Target sequence (AKT-interacting protein): MAVMWFGVIFIRHGLYQDGVFKFTVYIPDNYPDGDCPRLVFDIPVFHPLVDPTSGELDVKRAFAKWRRNHNHIWQVLMYARRVFYKIDTASPLNPEAAVLYEKDVQLFKSKVVDSVKVCTARLFDQPKIDDPYAIRSLKNSTIKVFMLLACHG

Starting design (a 91-residue minibinder): QSLEEDFQFLKFMFALFFEDFMDFVERQLKKGGSMSKEDLLRLIILLFGFSPKERAELRKMFSKENVSIEELRRFLMKKFAKTFRFRKKYQ

Computed backbone of the complex, before any changes:
């Protein structure tokens, strides 16, 4: 039985200001005893740690060894907010974004602005999952998670 | 630790961020906000899962020239508090 949680991150300040980023968390069947849950942005946002094709956020750098009673999904969600606050370009899932951040920050900012606009414009797109298996998963574990995040402490 | 326990903790976390959501809403309603009032209303309805009666009340609030942030805050806080108080009402 696959479990998915749905959420939205709201960014208040900084490079990704006014960003509204829908995401899906894929929770393994043996949670909390398996690997770190995966977090995928429904619309791939332009960011060094976000796969530009799949929208997957690199959570394993922060949660390499998932330990029950130590690691919790809320920590993954807080991390997902933090990556928009402090840009990390090491070992990027999106090399173009990492290179631009370091070599041409003005072009980086421009692409981020465009990406934020695309995410907002597509906010109400229907779920892209049309697999009957996905529908069954939604029925069994349809839990909407809406997370409100501020970029500034 | 269980998935259900982690979900219940997220409900508390969600309550703590309500003010950040209201700040986002207020910024969008100000001159120069990037999200239209129509889209903002659609987003609020998506996030809170209102009844048809509640949705009609929200649409009435948004039909005014200037949306009252304080009226909206009270409306959303009431809905959020109800959801928190009756934690087992939704699956």

The site is a broad hydrophobic surface with polar edges. The binder's first helix runs from the target's Tyr31 and His72, across its Trp5, Trp74, Leu77 and Met78, to its Phe10, Arg12 and Asp18. The second helix covers target residues Val8, Phe10, Leu123, Phe124 and Phe146. All structures here are computed models, so every effect on binding is a prediction rather than a measurement. Each trial alters the best design so far, the incumbent, and is compared with it.

## Trial 1: position 7

Changing Phe7 to Val, in the binder's first helix, leaves predicted affinity about the same. The phenylalanine ring rests against the target's Trp5 and Ile143, whereas valine only grazes Trp5. The binder also shifts, and its Leu3 moves off target Val3. The full reach of the ring appears dispensable in this design, but removing it brings no advantage, so the starting design remains the incumbent.

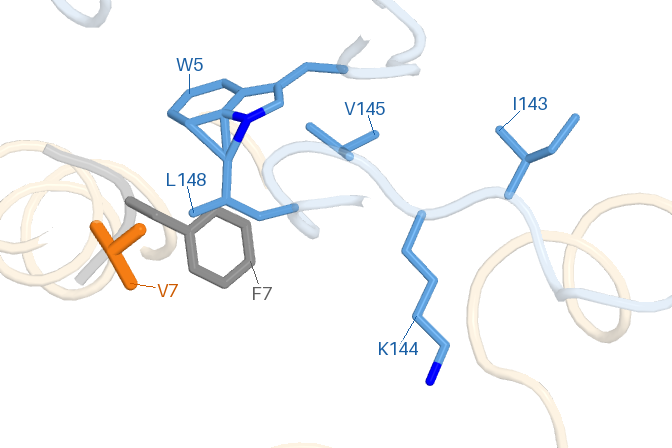
Binder Phe7 to Val, with the old side chain in gray, the new one in orange and target residues, including Trp5 and Ile143, in blue. Dashes in these pictures mark polar contacts in a single prediction; the text counts only contacts that most of the models share.

## Trial 2: positions 6 and 21

Asp6 to Glu and Phe21 to Ala, both in the first helix, are together predicted to boost binding. Asp6 hydrogen-bonds to the target's Tyr31 and His72. Glutamate, longer by one methylene, keeps those bonds, lies against target His72 and Ile73, and adds a hydrogen bond to the Ile73 backbone. Ala21 still touches target Phe10 but gives up the ring's contact with target Leu148.

The pose changes too, bringing binder Glu4 into a salt bridge with target Lys144. The added backbone bond is a plausible source of the gain, but neither substitution is tested alone. Both are carried forward in the new incumbent.

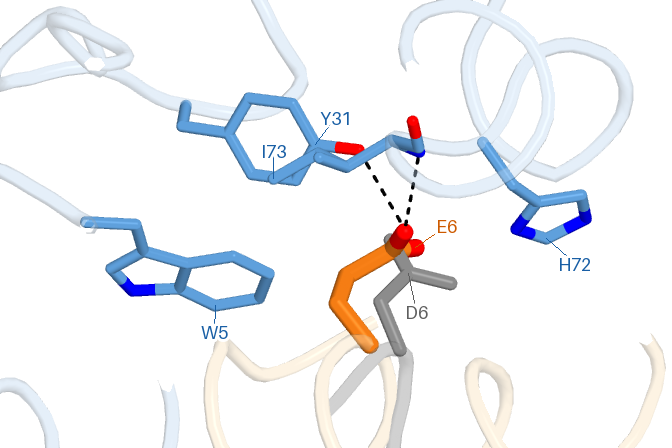
Binder Asp6 to Glu beside target Trp5, Tyr31, His72 and Ile73.

## Trial 3: position 1

With Gln1 to Leu at its N-terminus, the design is expected to be a weaker binder. Glutamine hydrogen-bonds to target Tyr31 and to the target backbone at Asn69 and Asn71. Leucine's side chain has no donor or acceptor and simply leans on target His72. These target loops seem to reward a polar partner more than added hydrophobic surface, and Gln1 stays.

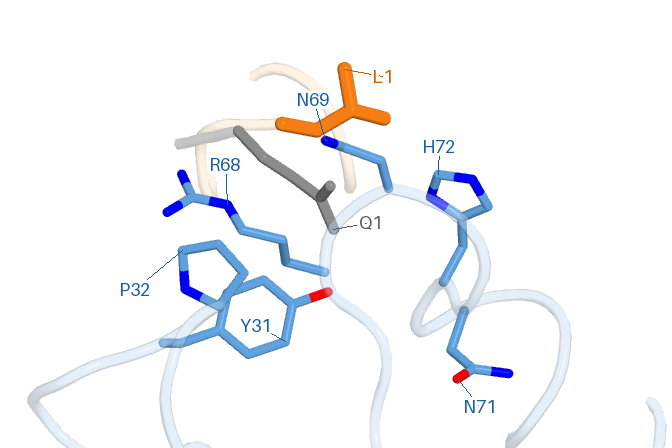
Binder Gln1 to Leu among target residues including Tyr31, Asn69, Asn71 and His72.

## Trial 4: position 18

Phe18 to Gln, in the first helix, brings a large predicted loss. Neither side chain makes a lasting contact with the target, so direct interactions do not explain it. Further along the helix, however, binder Met13 loses its hold on target Trp74, Leu77 and Met78. One inference is that Phe18 supports the binder's own packing and so keeps the helix seated. The substitution is dropped.

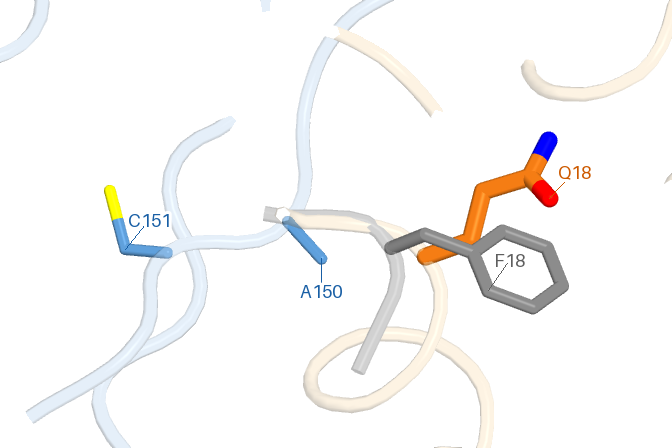
Binder Phe18 to Gln, shown with target Ala150 and Cys151.

## Trial 5: position 20

Predicted affinity is much lower after Asp20 to Glu, also in the first helix. Aspartate touches target Phe10 and forms salt bridges with target Arg12 and Arg81. Glutamate lies against the target's Arg12 and Leu149 but makes neither bridge, and the neighboring binder Ala21 leaves Phe10. Since the charge is unchanged, the likely problem is where the longer chain puts the carboxylate. The incumbent keeps Asp20.

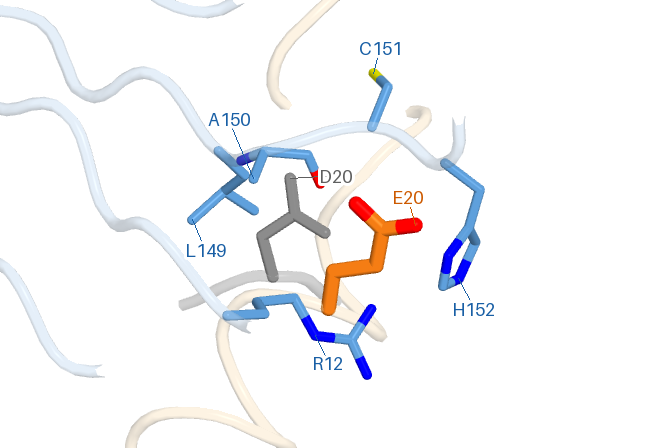
Binder Asp20 to Glu near target Arg12 and Leu149, with the old binder laid onto the new pose.

## Trial 6: positions 17 and 84

The design carrying Phe17 to Leu and Phe84 to Leu ranks far worse. In the first helix, Phe17 meets target Met78 and Arg81, while Leu17 touches target Leu149 instead. Binder Met13 again comes away from target Trp74, Leu77 and Met78. Position 84, in the fourth helix, has no persistent target contact before or after. Losing the ring at 17 may unseat the first helix, but an effect of Leu84 on the fold cannot be excluded. Neither substitution is kept.

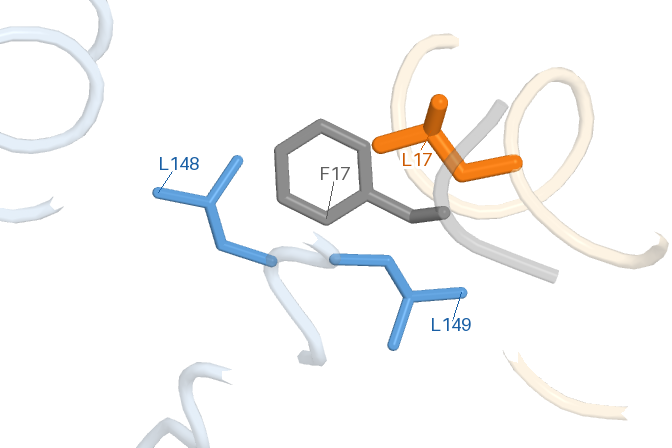
Binder Phe17 to Leu near target Leu148 and Leu149, with the old binder superimposed on the new pose.

## Trial 7: position 14

Phe14 to Leu, midway along the first helix, is predicted to diminish binding. Phenylalanine only brushes target Leu148, whereas leucine settles against both Leu148 and its neighbor Met147, so the local contacts do not account for the result. Binder Phe17 does lose contact with target Arg81, which may mean that the ring at 14 helps position nearby side chains. Phe14 is retained.

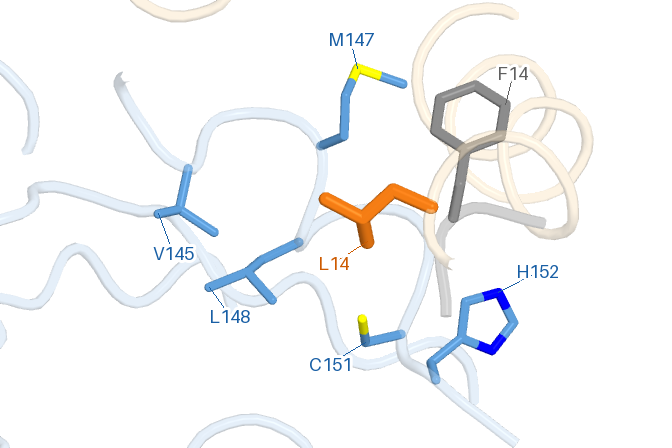
Binder Phe14 to Leu beside target residues including Met147 and Leu148.

## Trial 8: position 47

Leu47 to Val, in the second helix, gives a large predicted gain. In the incumbent, leucine contacts the target's strand residues Val8 and Phe10. Valine keeps both and also touches target Phe146. In the first helix, binder Phe17 now reaches Phe146 as well, and binder Phe24 meets target Asp18, although the salt bridge from binder Glu4 to target Lys144 disappears.

A shorter side chain that stays hydrophobic probably lets both helices fit more closely around this patch. The design with Val47 becomes the incumbent.

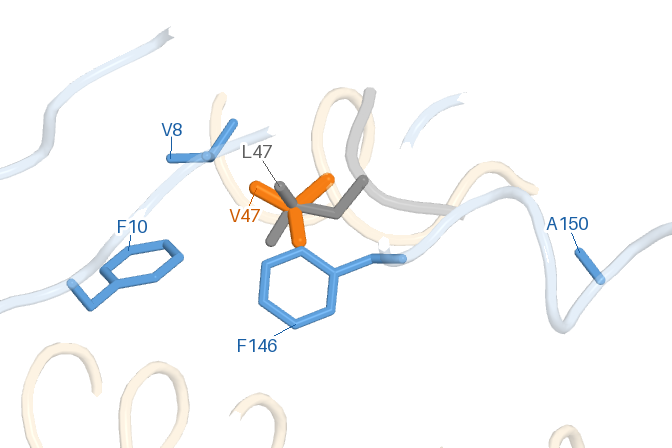
Binder Leu47 to Val with target Val8, Phe10, Phe146 and Ala150.

## Trial 9: position 13

Predicted affinity is lower with Met13 to Phe in the first helix. The flexible methionine spans target Trp74 and Met78, while the rigid ring touches only Trp74. Binder Phe17 picks up Met78, but binder Leu10 loses target Trp5 and binder Phe80 loses target Ala150. With its present neighbors, the ring seems to fit less well than methionine, and the incumbent stands.

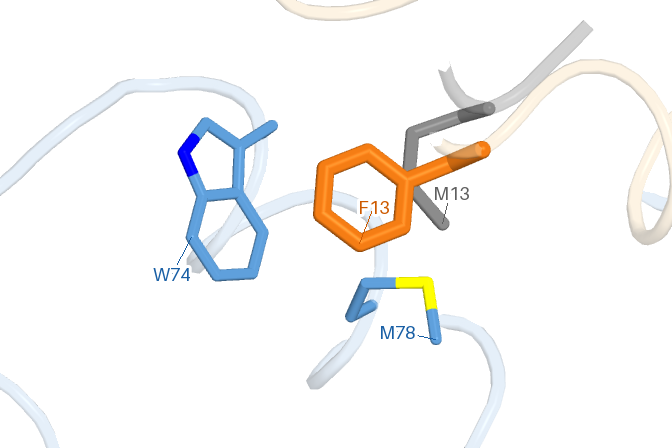
Binder Met13 to Phe beside target Trp74 and Met78.

## Trial 10: position 9

Phe9 to Lys, one helical turn earlier, ranks worse. Phenylalanine lies against the rings of target His72 and Trp74. Lysine stays on Trp74 and hydrogen-bonds to His72, while binder Glu6 loses its packing against target Ile73. In this setting, the new bond apparently does not repay the lost packing. Phe9 stays.

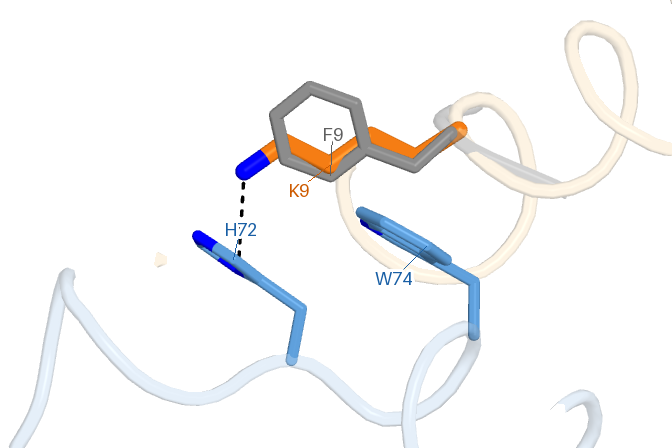
Binder Phe9 to Lys beside target His72 and Trp74.

## Trial 11: position 39

Asp39 to Asn, in the second helix, makes no clear difference to predicted binding. The two side chains are similar in size, and each rests against target Phe124. That contact evidently has little need of a negative charge. The incumbent is unchanged.

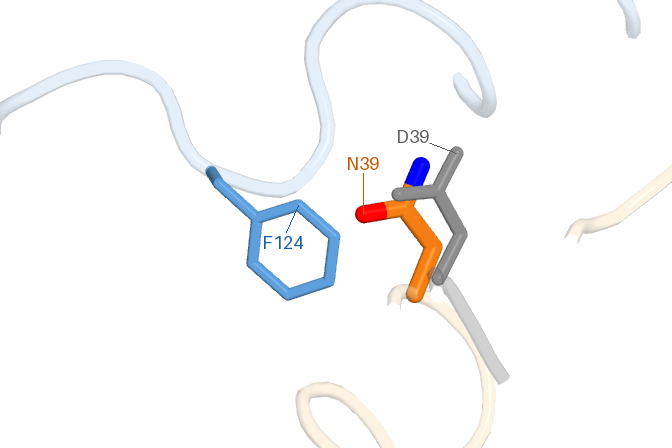
Binder Asp39 to Asn next to target Phe124.

## Trial 12: position 86

Predicted affinity holds about level with Phe86 to Glu, in the fourth helix. Neither residue engages the target consistently, and the rest of the interface keeps its contacts. Unlike Phe18, this phenylalanine seems to have no indirect role in binding either. The substitution is not carried forward.

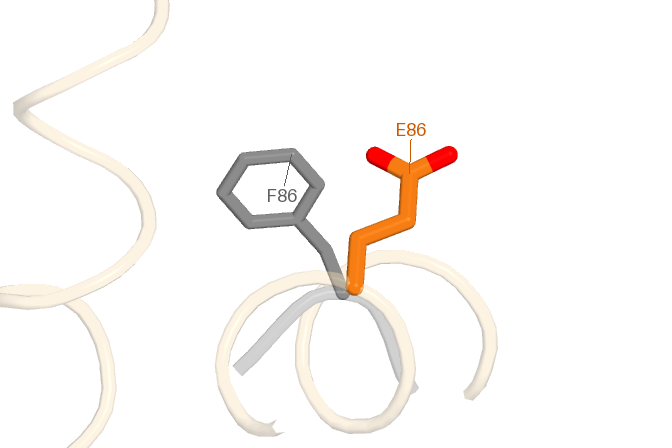
Binder Phe86 to Glu, with no target residue close enough to be drawn.

## Trial 13: positions 4 and 13

Combining Glu4 to Ile with Met13 to Phe is expected to give a weaker binder. Position 4, early in the first helix, has no stable target contact with either side chain. Phe13 again keeps target Trp74 and loses target Met78. The binder shifts, its Leu10 leaving target Trp5 and its Phe17 leaving target Phe146. The resemblance to trial 9 suggests that Phe13 contributes to the loss and that Ile4 does not offset it. Both are discarded.

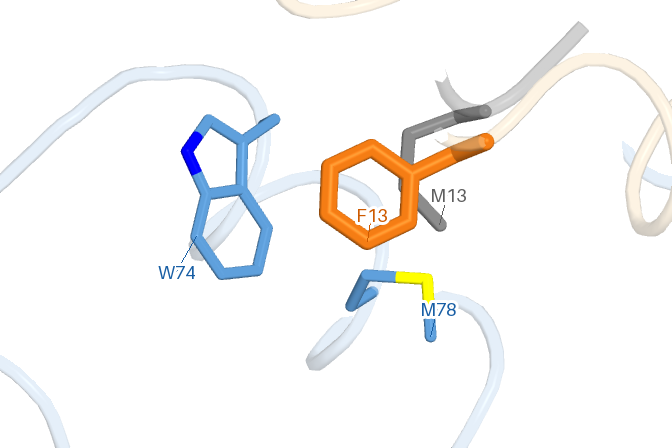
Binder Met13 to Phe, shown with target Trp74 and Met78.

## Trial 14: positions 21 and 35

Ala21 to Val together with Met35 to His is predicted to diminish binding sharply. Ala21 touches target Phe10, but the bulkier valine holds no regular target contact. In the loop between the first two helices, Met35 only skims target Thr120 and Leu123, whereas histidine contacts the target's Val20 and Thr120 and hydrogen-bonds to its Asp18 backbone.

The binder repositions, and its Met13 loses target Trp74 and Met78. New contacts at the loop may thus come at the expense of the first helix, though the effects of the two substitutions cannot be separated. Neither is adopted.

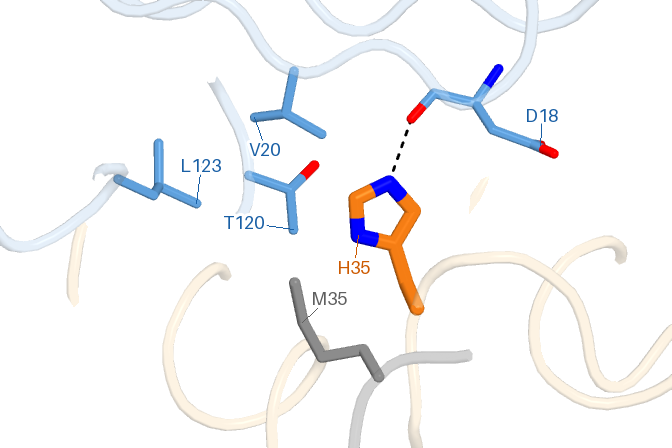
Binder Met35 to His with target Asp18, Val20, Thr120 and Leu123.

## Trial 15: positions 9 and 13

Made together, Phe9 to Lys and Met13 to Phe rank about even with the incumbent, although each alone is a predicted loss. As before, Lys9 trades packing on target His72 for a hydrogen bond and stays against target Trp74. This time Phe13 preserves methionine's contacts with both Trp74 and target Met78. Removing the ring at 9 may leave room for a ring one turn away at 13, which would explain why the two penalties do not add up. With no gain, the incumbent stays.

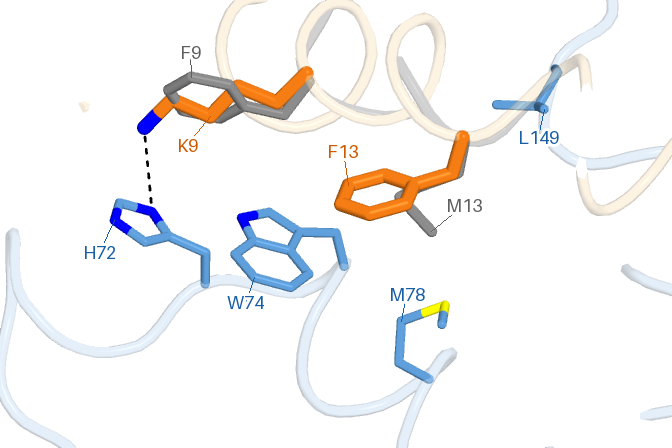
Binder Phe9 to Lys and Met13 to Phe with target His72, Trp74, Met78 and Leu149.

## Trial 16: positions 7 and 42

Phe7 to Ile with Arg42 to Pro produces a large predicted loss. Phe7 contacts the target's Trp5, Ile143 and Leu148, of which isoleucine keeps only Trp5. Pro42 touches target Phe124 as arginine does, but the binder moves and its Leu10 loses target Leu77. Proline lacks the backbone NH needed for helical hydrogen bonding, and valine is tolerated at 7 in the starting design, so distortion of the second helix is the likelier cause. Neither substitution is isolated, however, and both are rejected.

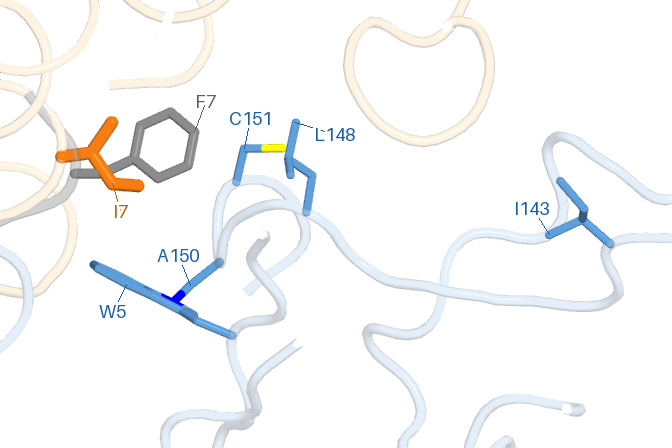
Binder Phe7 to Ile near target residues including Trp5, Ile143 and Leu148.

## The resulting design

The best design is the one from trial 8, carrying Asp6 to Glu, Phe21 to Ala and Leu47 to Val. It is expected to be a much stronger binder than the starting design, and its interface is modeled with confidence.

Final sequence: QSLEEEFQFLKFMFALFFEDAMDFVERQLKKGGSMSKEDLLRLIILVFGFSPKERAELRKMFSKENVSIEELRRFLMKKFAKTFRFRKKYQ

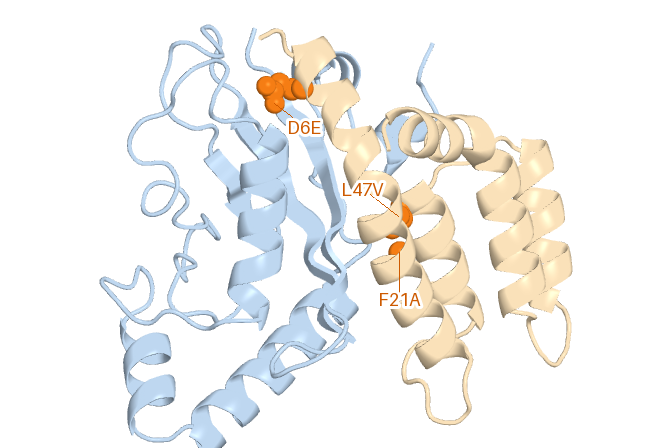
The whole final complex, with the target in pale blue, the binder in pale orange and the substituted side chains Glu6, Ala21 and Val47 as orange spheres.

## What the target wants

At the edges of the site, the predictions favor precisely placed polar groups. Binder Gln1 and Glu6 hydrogen-bond to target Tyr31 and the stretch from Asn69 to Ile73, though Glu6 is only tested along with Ala21. Near target Arg12 and Arg81, binder position 20 does better with the short aspartate than with glutamate. Binder Asp23 and Arg27 make salt bridges nearby but are never varied.

Between the edges, the predictions favor hydrophobic side chains that fit, which are not always the largest. The clearest case is the compact binder Val47 against target Val8, Phe10 and Phe146, with the small binder Ala21 also touching Phe10. Binder Phe9 and Met13 cover target Trp74 and are best considered as a pair, and every variant in which position 13 loses target Met78 ranks worse. Binder Leu3, Leu10, Phe24 and Leu43 add hydrophobic contacts whose preferences are untested.

The predictions also favor keeping the binder's phenylalanines at 14 and 18, and probably 17, even where direct contact is sparse, while positions 7, 39 and 86 tolerate the single substitutions tried. They argue against leucine at the N-terminus, a longer acid at 20, a polar residue at 18 and, less certainly, proline within the second helix or Val21 paired with His35.